Designing a nanobody against an XRE family transcriptional regulator

The target is an XRE family transcriptional regulator from Eubacteriales: MSLEKNIARFIKNRGIQLTVISRATGIPYMALYDTFFNEKKERQIRGKELIAVSDFLGINPKEFTDNSDGEGTREK

The starting nanobody, numbered sequentially along its chain, is: DVQLVESGGGLVQPGGSLRLSCAASGRSISTDLVGWFRQAPGKAREFVVAIQGNYPINDAVSLEGRFTISRDNAKNTVYLQINSLRPEDTAVYYCASLIRVNDDSLYRPSGYDYWGQGTLVTVSS

Backbone model:
């Protein structure tokens, strides 16, 4: 799984709005959408964007490169 | 499945400062949005400020920059620094956590999943 797809799954499973991420981080909404949810574009996340998004979500991005689904095996 | 406990409230003079703490137990809140609300006597509970990750989230109405939120994930704790206290800041201050971060939920008390019991801040007149 790509880094972007694993993070997108985390965002989707947590019900986190891209508009909130965009407003907090300053990343344009369409850049987030094209990175995480536009399957036709599959935009690659940029390094500064990854840092900001990971910092916003409270995640360690290294954990999303190792076949993690972004919430682990326990949801509550 | 998380317990939140606020502390740091008390009686303070106008112009003074306080730091409130919201300590979490039961699980890590590092991925939660943590918000602070306050409720003055006879008034509805109102949004003060929230934090997601290291990003503060303010509502559309500024509190004049007197309220600064921060977090320490190693201590599983969120802090609210209140400066230049005024008598109208007198209220019970609550912290709350929210997993599903969206605009419909994060500014409203009804949108939060877990609540602390509150800590009283009294600003003398």
């Amino acid at each position: 799984m790509s880094l972007e797809k694993n993070i997108a799954r985390f965002i989707k499973n947590r019900g986190i709005q891209l508009t909130v991420i965009s407003r907090a981080t300053g990343i344009p909404y369409m850049a987030l959408y094209d990175t995480f949810f536009n399957e036709k574009k599959e935009r690659q996340i940029r390094g500064k964007e990854l840092i900001a998004v990971s910092d916003f979500l409270g995640i360690n991005p290294k954990e999303f490169t190792d076949n993690s689904d972004g919430e682990g095996t326990r949801e509550k | 499945d998380v317990q939140l406990v606020e502390s740091g409230g008390g009686l303070v003079q106008p112009g003074g400062s306080l730091r409130l703490s919201c300590a979490a137990s039961g699980r890590s809140i590092s991925t939660d949005l943590v918000g602070w609300f306050r409720q003055a006597p006879g008034k509805a509970r109102e949004f003060v400020v929230a934090i997601q990750g290291n990003y503060p989230i303010n509502d559309a109405v500024s509190l004049e920059g007197r309220f600064t939120i921060s977090r320490d994930n190693a201590k599983n704790t969120v802090y609210l620094q209140i400066n230049s206290l005024r008598p109208e800041d007198t209220a019970v201050y609550y912290c709350a956590s929210l997993i599903r971060v969206n605009d419909d939920s994060l500014y409203r008390p009804s949108g939060y999943d877990y609540w602390g019991q509150g800590t009283l801040v009294t600003v003398s007149s």

Every structure and every effect on binding here comes from computation, not from experiment.

Problem: What happens to affinity for the target when T to S at position 31 is introduced into the binder?

Solution: Predicted affinity falls, so the starting design remains the running best. Its T31, in CDR1, rests against target F10 and G58 and hydrogen-bonds to R14. Serine keeps the hydroxyl but lacks the methyl group, which may cost packing, although the variant cannot be placed reliably.

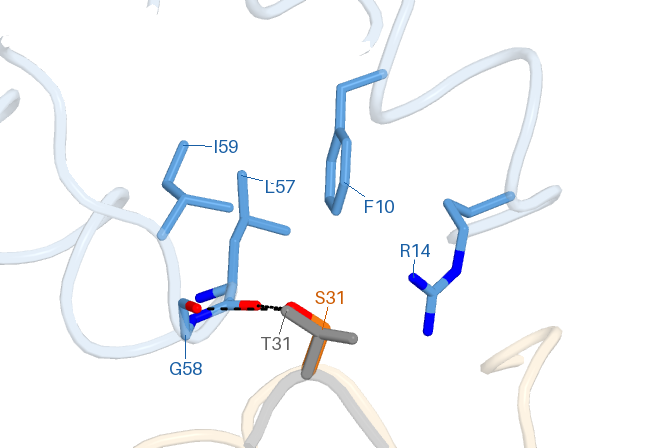
T to S at position 31 near target F10, R14 and G58, with the old side chain gray, the new one orange and target residues blue. Each close-up shows one of several predicted models, with close polar atoms joined by dashes; the text counts only contacts that most of the models share.

Problem: Do Y to S at position 55 and D to G at position 103 strengthen the binder's hold on the target?

Solution: No, predicted binding gets much weaker. In CDR2, binder Y55 lies against target A24, T25, D55 and F56, while D103 in CDR3 forms a salt bridge with target R23. An aromatic ring and a charge vanish together, and with no dependable model we cannot apportion the damage.

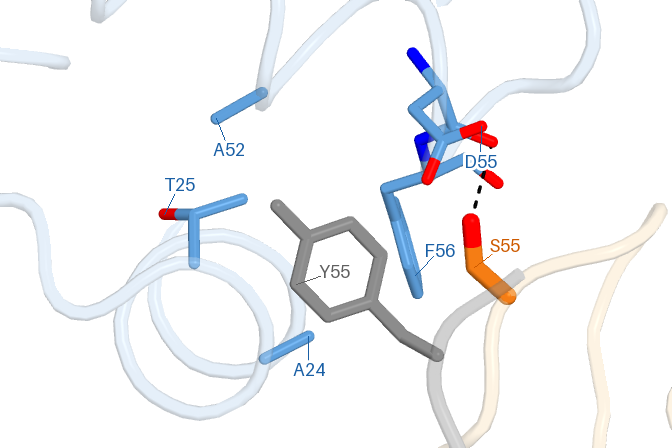
Y to S at position 55, with target A24, T25, D55 and F56.

Problem: Are Q to K at position 52, N to A at 54, R to L at 100 and Y to H at 107 expected to increase affinity?

Solution: No; a large decrease is expected. Binder Q52 hydrogen-bonds to the backbone of target F56, and binder N54 to target D55, whereas the two CDR3 residues only graze the target. Disrupted CDR2 bonding is a plausible cause, but the new arrangement is uncertain.

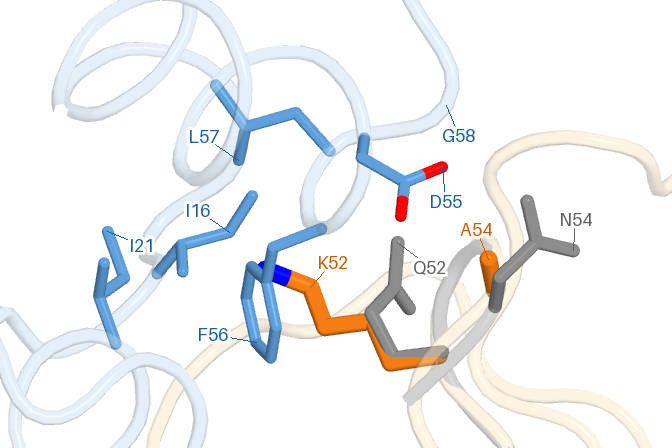
Q to K at position 52 and N to A at 54, overlaid on the earlier pose beside target D55 and F56.

Problem: Can you tell whether T to N at position 31, with N to D at position 102, damages the interface?

Solution: Yes, binding is predicted to suffer. Asparagine lacks the branched shape that threonine sets against target F10, and aspartate puts a charge where a neutral amide meets target Q17. Either could matter, and no trustworthy structure settles it.

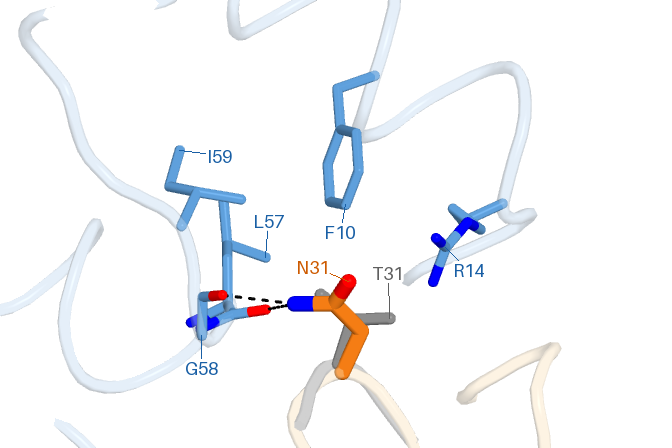
T to N at position 31, with target F10, R14 and G58.

Problem: Were the binder to carry S to T at position 30 and Y to F at position 55, how would it fare against the running best?

Solution: Worse, by prediction. Binder S30 only brushes target L57 and G58, while phenylalanine preserves the ring of binder Y55 without its hydroxyl. Both replacements look mild, and with the complex unresolved, the contacts offer no explanation.

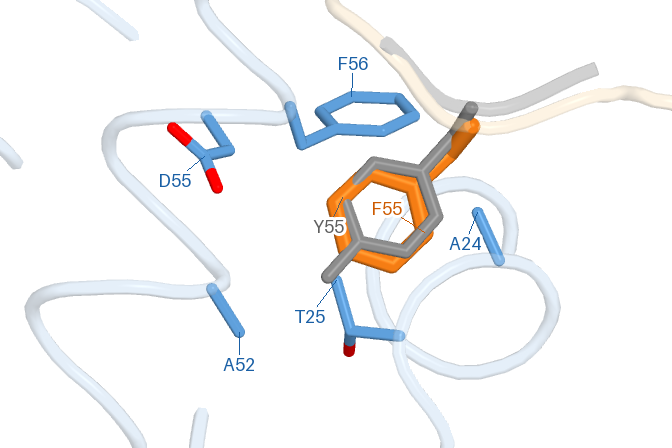
Y to F at position 55, with target A24, T25, D55 and F56.

Problem: What happens to affinity with S to R at position 30, T to S at 31, N to H at 54 and N to S at 102?

Solution: Computed affinity rises sharply, and all four replacements enter the running best. Binder S31 hydrogen-bonds to the backbone of target L57 and G58, and through its own backbone to target R14. Binder H54 keeps asparagine's contacts with target D55 and adds a backbone hydrogen bond. Binder R30 just grazes target G58, and S102 still meets target Q17.

The added hydrogen bonds may explain the gain, but no single replacement can claim it. Notice that serine at 31 loses on its own, yet belongs to a winning combination here.

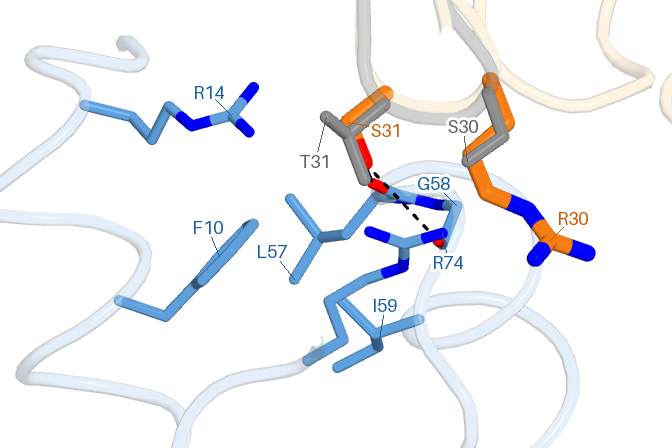
T to S at position 31 and S to R at 30, with target R14, L57 and G58.

Problem: Does D to A at position 103 tighten the binder's grip?

Solution: No, modelled binding gets far weaker. Alanine retains the backbone hydrogen bond to target Q17 but loses the salt bridge to target R23. Since this round changes nothing else, that charge pair appears important.

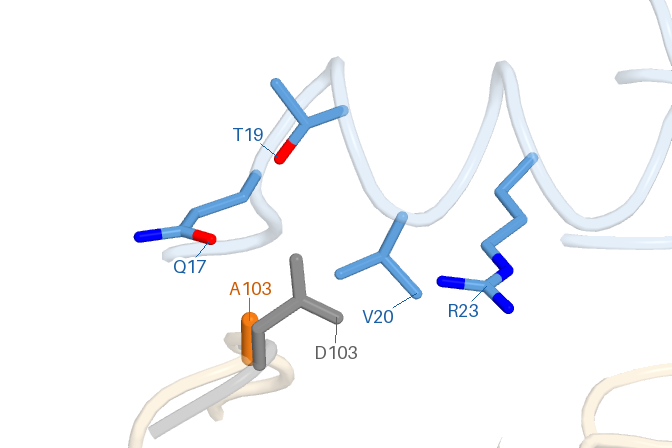
D to A at position 103, with target Q17 and R23.

Problem: Should we expect higher affinity from D to R at position 32, Y to F at 55, I to W at 99 and S to F at 102?

Solution: No; a steep drop is expected. Binder D32 and I99 both skim target R14, so arginine could bring repulsion and tryptophan crowding. The phenylalanines also remove hydroxyls near target D55 and Q17. Without a reliable structure, these remain guesses.

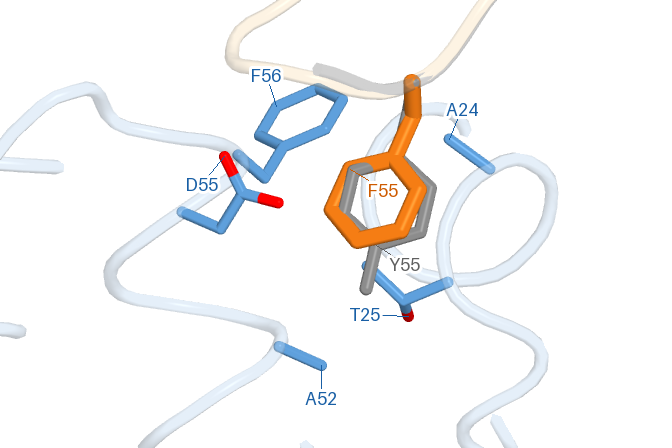
Y to F at position 55, overlaid on the earlier pose beside target A24, A52 and F56.

Problem: Would you say that Q to N at position 52 harms the interface?

Solution: Yes, predicted binding suffers badly. Binder Q52 leans on target F56 and hydrogen-bonds to its backbone. Asparagine offers the same amide on a chain one carbon shorter, so it may fail to reach, though its placement is uncertain.

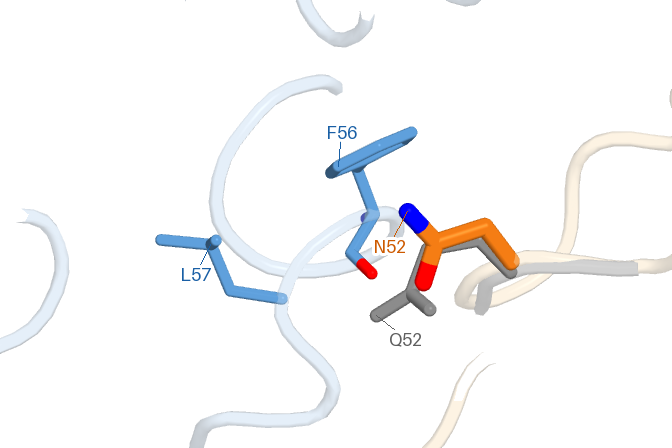
Q to N at position 52, overlaid on the earlier pose beside target F56 and L57.

Problem: With S to A at position 102, how would the binder compare with the running best?

Solution: It is predicted to fare far worse. Serine sits against target Q17, whereas alanine loses that contact and merely brushes target G15. A polar side chain may suit the neighbouring glutamine better than a methyl group does.

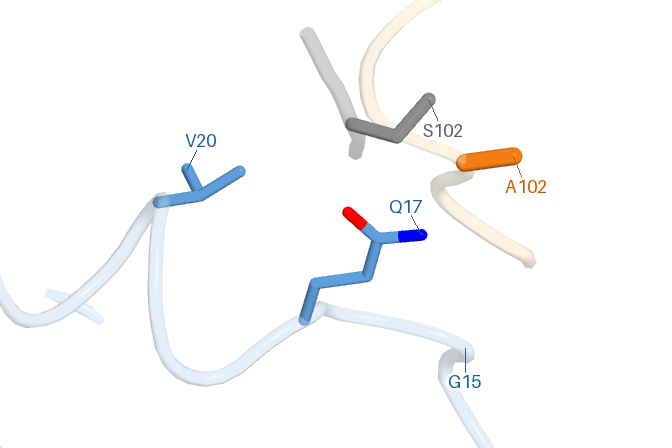
S to A at position 102, with target G15 and Q17.

Problem: What happens to affinity when S to R at position 102 is introduced?

Solution: Predicted affinity rises, and R102 joins the running best. Like serine, arginine packs against target Q17. Its long chain and polar tip may fit there better, but no new contact at this position accounts for the gain.

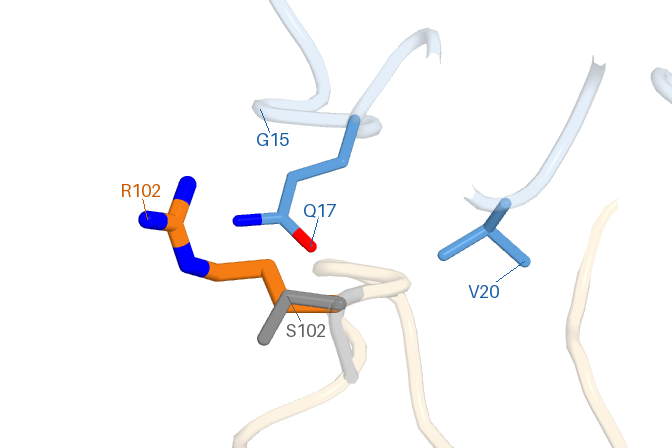
S to R at position 102, with target G15 and Q17.

Problem: Do R to S at position 30, H to N at 54, I to G at 99 and R to N at 102 strengthen binding?

Solution: No, computed binding weakens. In the running best, R30 hydrogen-bonds to the backbone of target G58 and forms a salt bridge with target E75; serine does neither. Binder N54 keeps only a backbone bond to target D55, glycine gives up the packing against target R14, and N102 still meets target Q17. Binder S31 also loses its bond to target L57. These losses seem to outweigh new contacts from binder Q52 to target L57 and binder V101 to target F56.

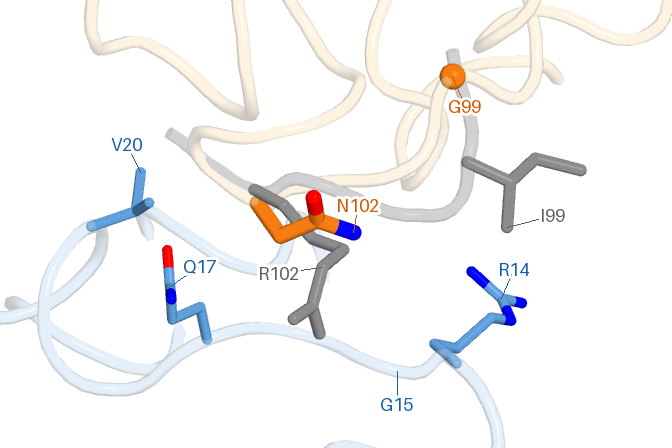
R to N at position 102 and I to G at 99, with target R14 and Q17.

Problem: Is R to Q at position 100 expected to increase affinity?

Solution: No; a large decrease is expected. Binder R100 hardly touches target R14 and G15, while glutamine settles against G15 and binder D103 gains a hydrogen bond to target T19. The contacts do not explain this result, and more of them need not mean a better design.

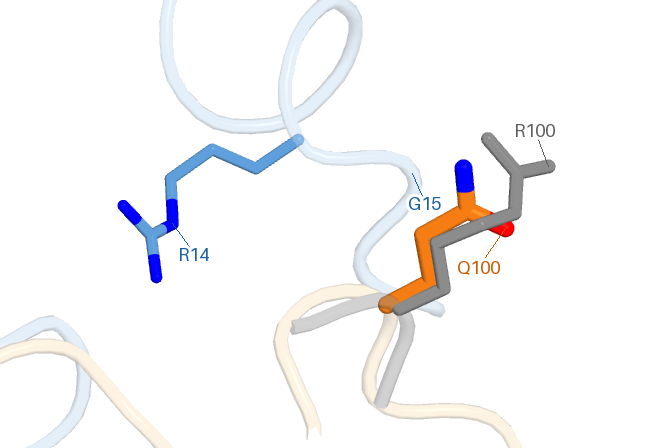
R to Q at position 100, with target R14 and G15.

Problem: Can you tell whether Y to F at position 55, with Y to R at position 107, damages the interface?

Solution: Yes, modelled binding suffers. Phenylalanine covers the same target residues as tyrosine: A24, T25, A52, D55 and F56. Binder Y107 only skims target R23, but arginine brings a like charge close to it. Repulsion is a reasonable suspect, although the missing hydroxyl at 55 may contribute.

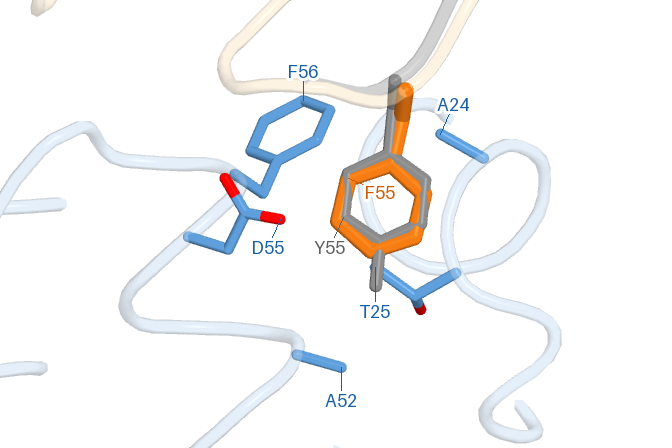
Y to F at position 55, with target A24, T25, A52, D55 and F56.

Problem: Were the binder to carry S to I at position 28, Y to H at 55, I to F at 99 and L to E at 106, how would it fare?

Solution: Far worse than the running best, the prediction says. Binder L106 rests on target V20, a hydrophobic partner ill suited to glutamate. Histidine makes the ring at 55 smaller and more polar, phenylalanine adds bulk near target R14, and position 28 is peripheral. No convincing complex emerges to separate these effects.

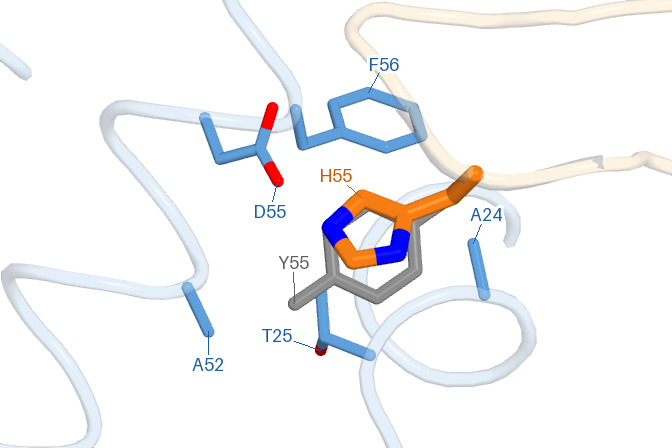
Y to H at position 55, overlaid on the earlier pose beside target A24, A52 and F56.

Problem: What happens to affinity with S to T at position 28 and S to Q at position 31?

Solution: Predicted affinity rises, and the running best takes both replacements. Binder Q31 gives up serine's bond to target L57 but packs against target F10 and G58, hydrogen-bonding to R14 and the G58 backbone. Binder D103 also gains a bond to target T19. Position 28 goes from grazing target E75 and K76 to having no stable contact. Glutamine's reach may help, but neither replacement is tested alone.

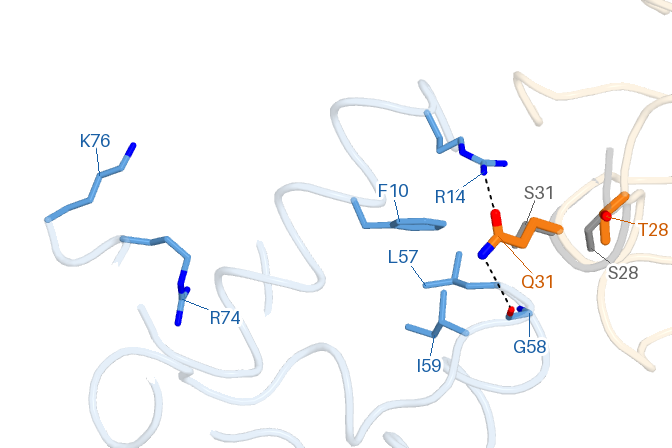
S to Q at position 31 and S to T at 28, with target F10, R14 and G58.

Problem: Does R to S at position 30 strengthen the binder's hold?

Solution: No, predicted binding gets much weaker. Binder R30 hydrogen-bonds to the backbone of target G58, which serine is probably too short to do. This variant cannot be placed with confidence, although some earlier designs with S30 can, so the cost may depend on the surrounding residues.

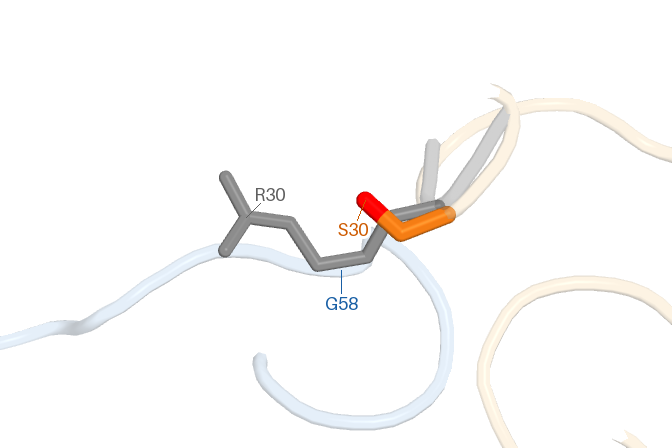
R to S at position 30, overlaid on the earlier pose beside target G58.

The best design overall carries T28, R30, Q31, H54 and R102. Its interface is modelled with confidence, and it is predicted to bind far better than the start: DVQLVESGGGLVQPGGSLRLSCAASGRTIRQDLVGWFRQAPGKAREFVVAIQGHYPINDAVSLEGRFTISRDNAKNTVYLQINSLRPEDTAVYYCASLIRVRDDSLYRPSGYDYWGQGTLVTVSS

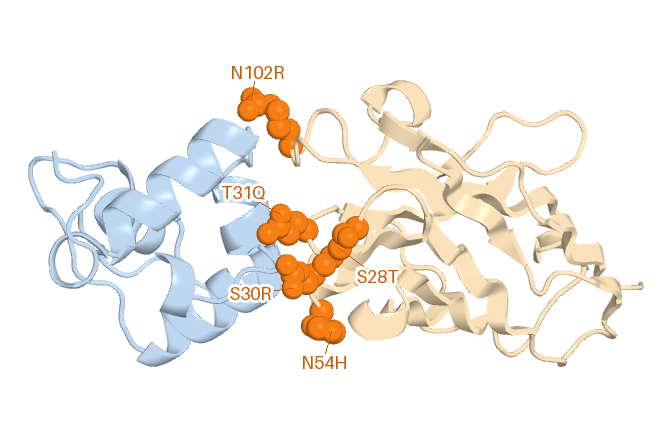
The whole final complex, with the target pale blue, the binder pale orange and side chains that differ from the start as orange spheres.

What, then, does this target want? In CDR1, the predictions favor long hydrogen-bonding side chains: arginine at 30 for the backbone of target G58, and glutamine at 31 for target F10, R14 and G58. In CDR2, they favor glutamine at 52 against target F56, whose backbone also bonds to binder G53, and histidine at 54 against target D55. Tyrosine at 55 covers the patch around target A24 and F56, although it is never replaced on its own.

In CDR3, the predictions favor aspartate at 103 opposite target R23, arginine at 102 beside target Q17, and hydrophobic V101 and L106 against target V20. Binder R100 is worth keeping despite its scant contact. They disfavor shortening binder residues 30 or 52 and placing alanine at 102 or 103. Less certainly, since the evidence comes from combined replacements, they warn against a positive charge near target R23 or an acid against target V20.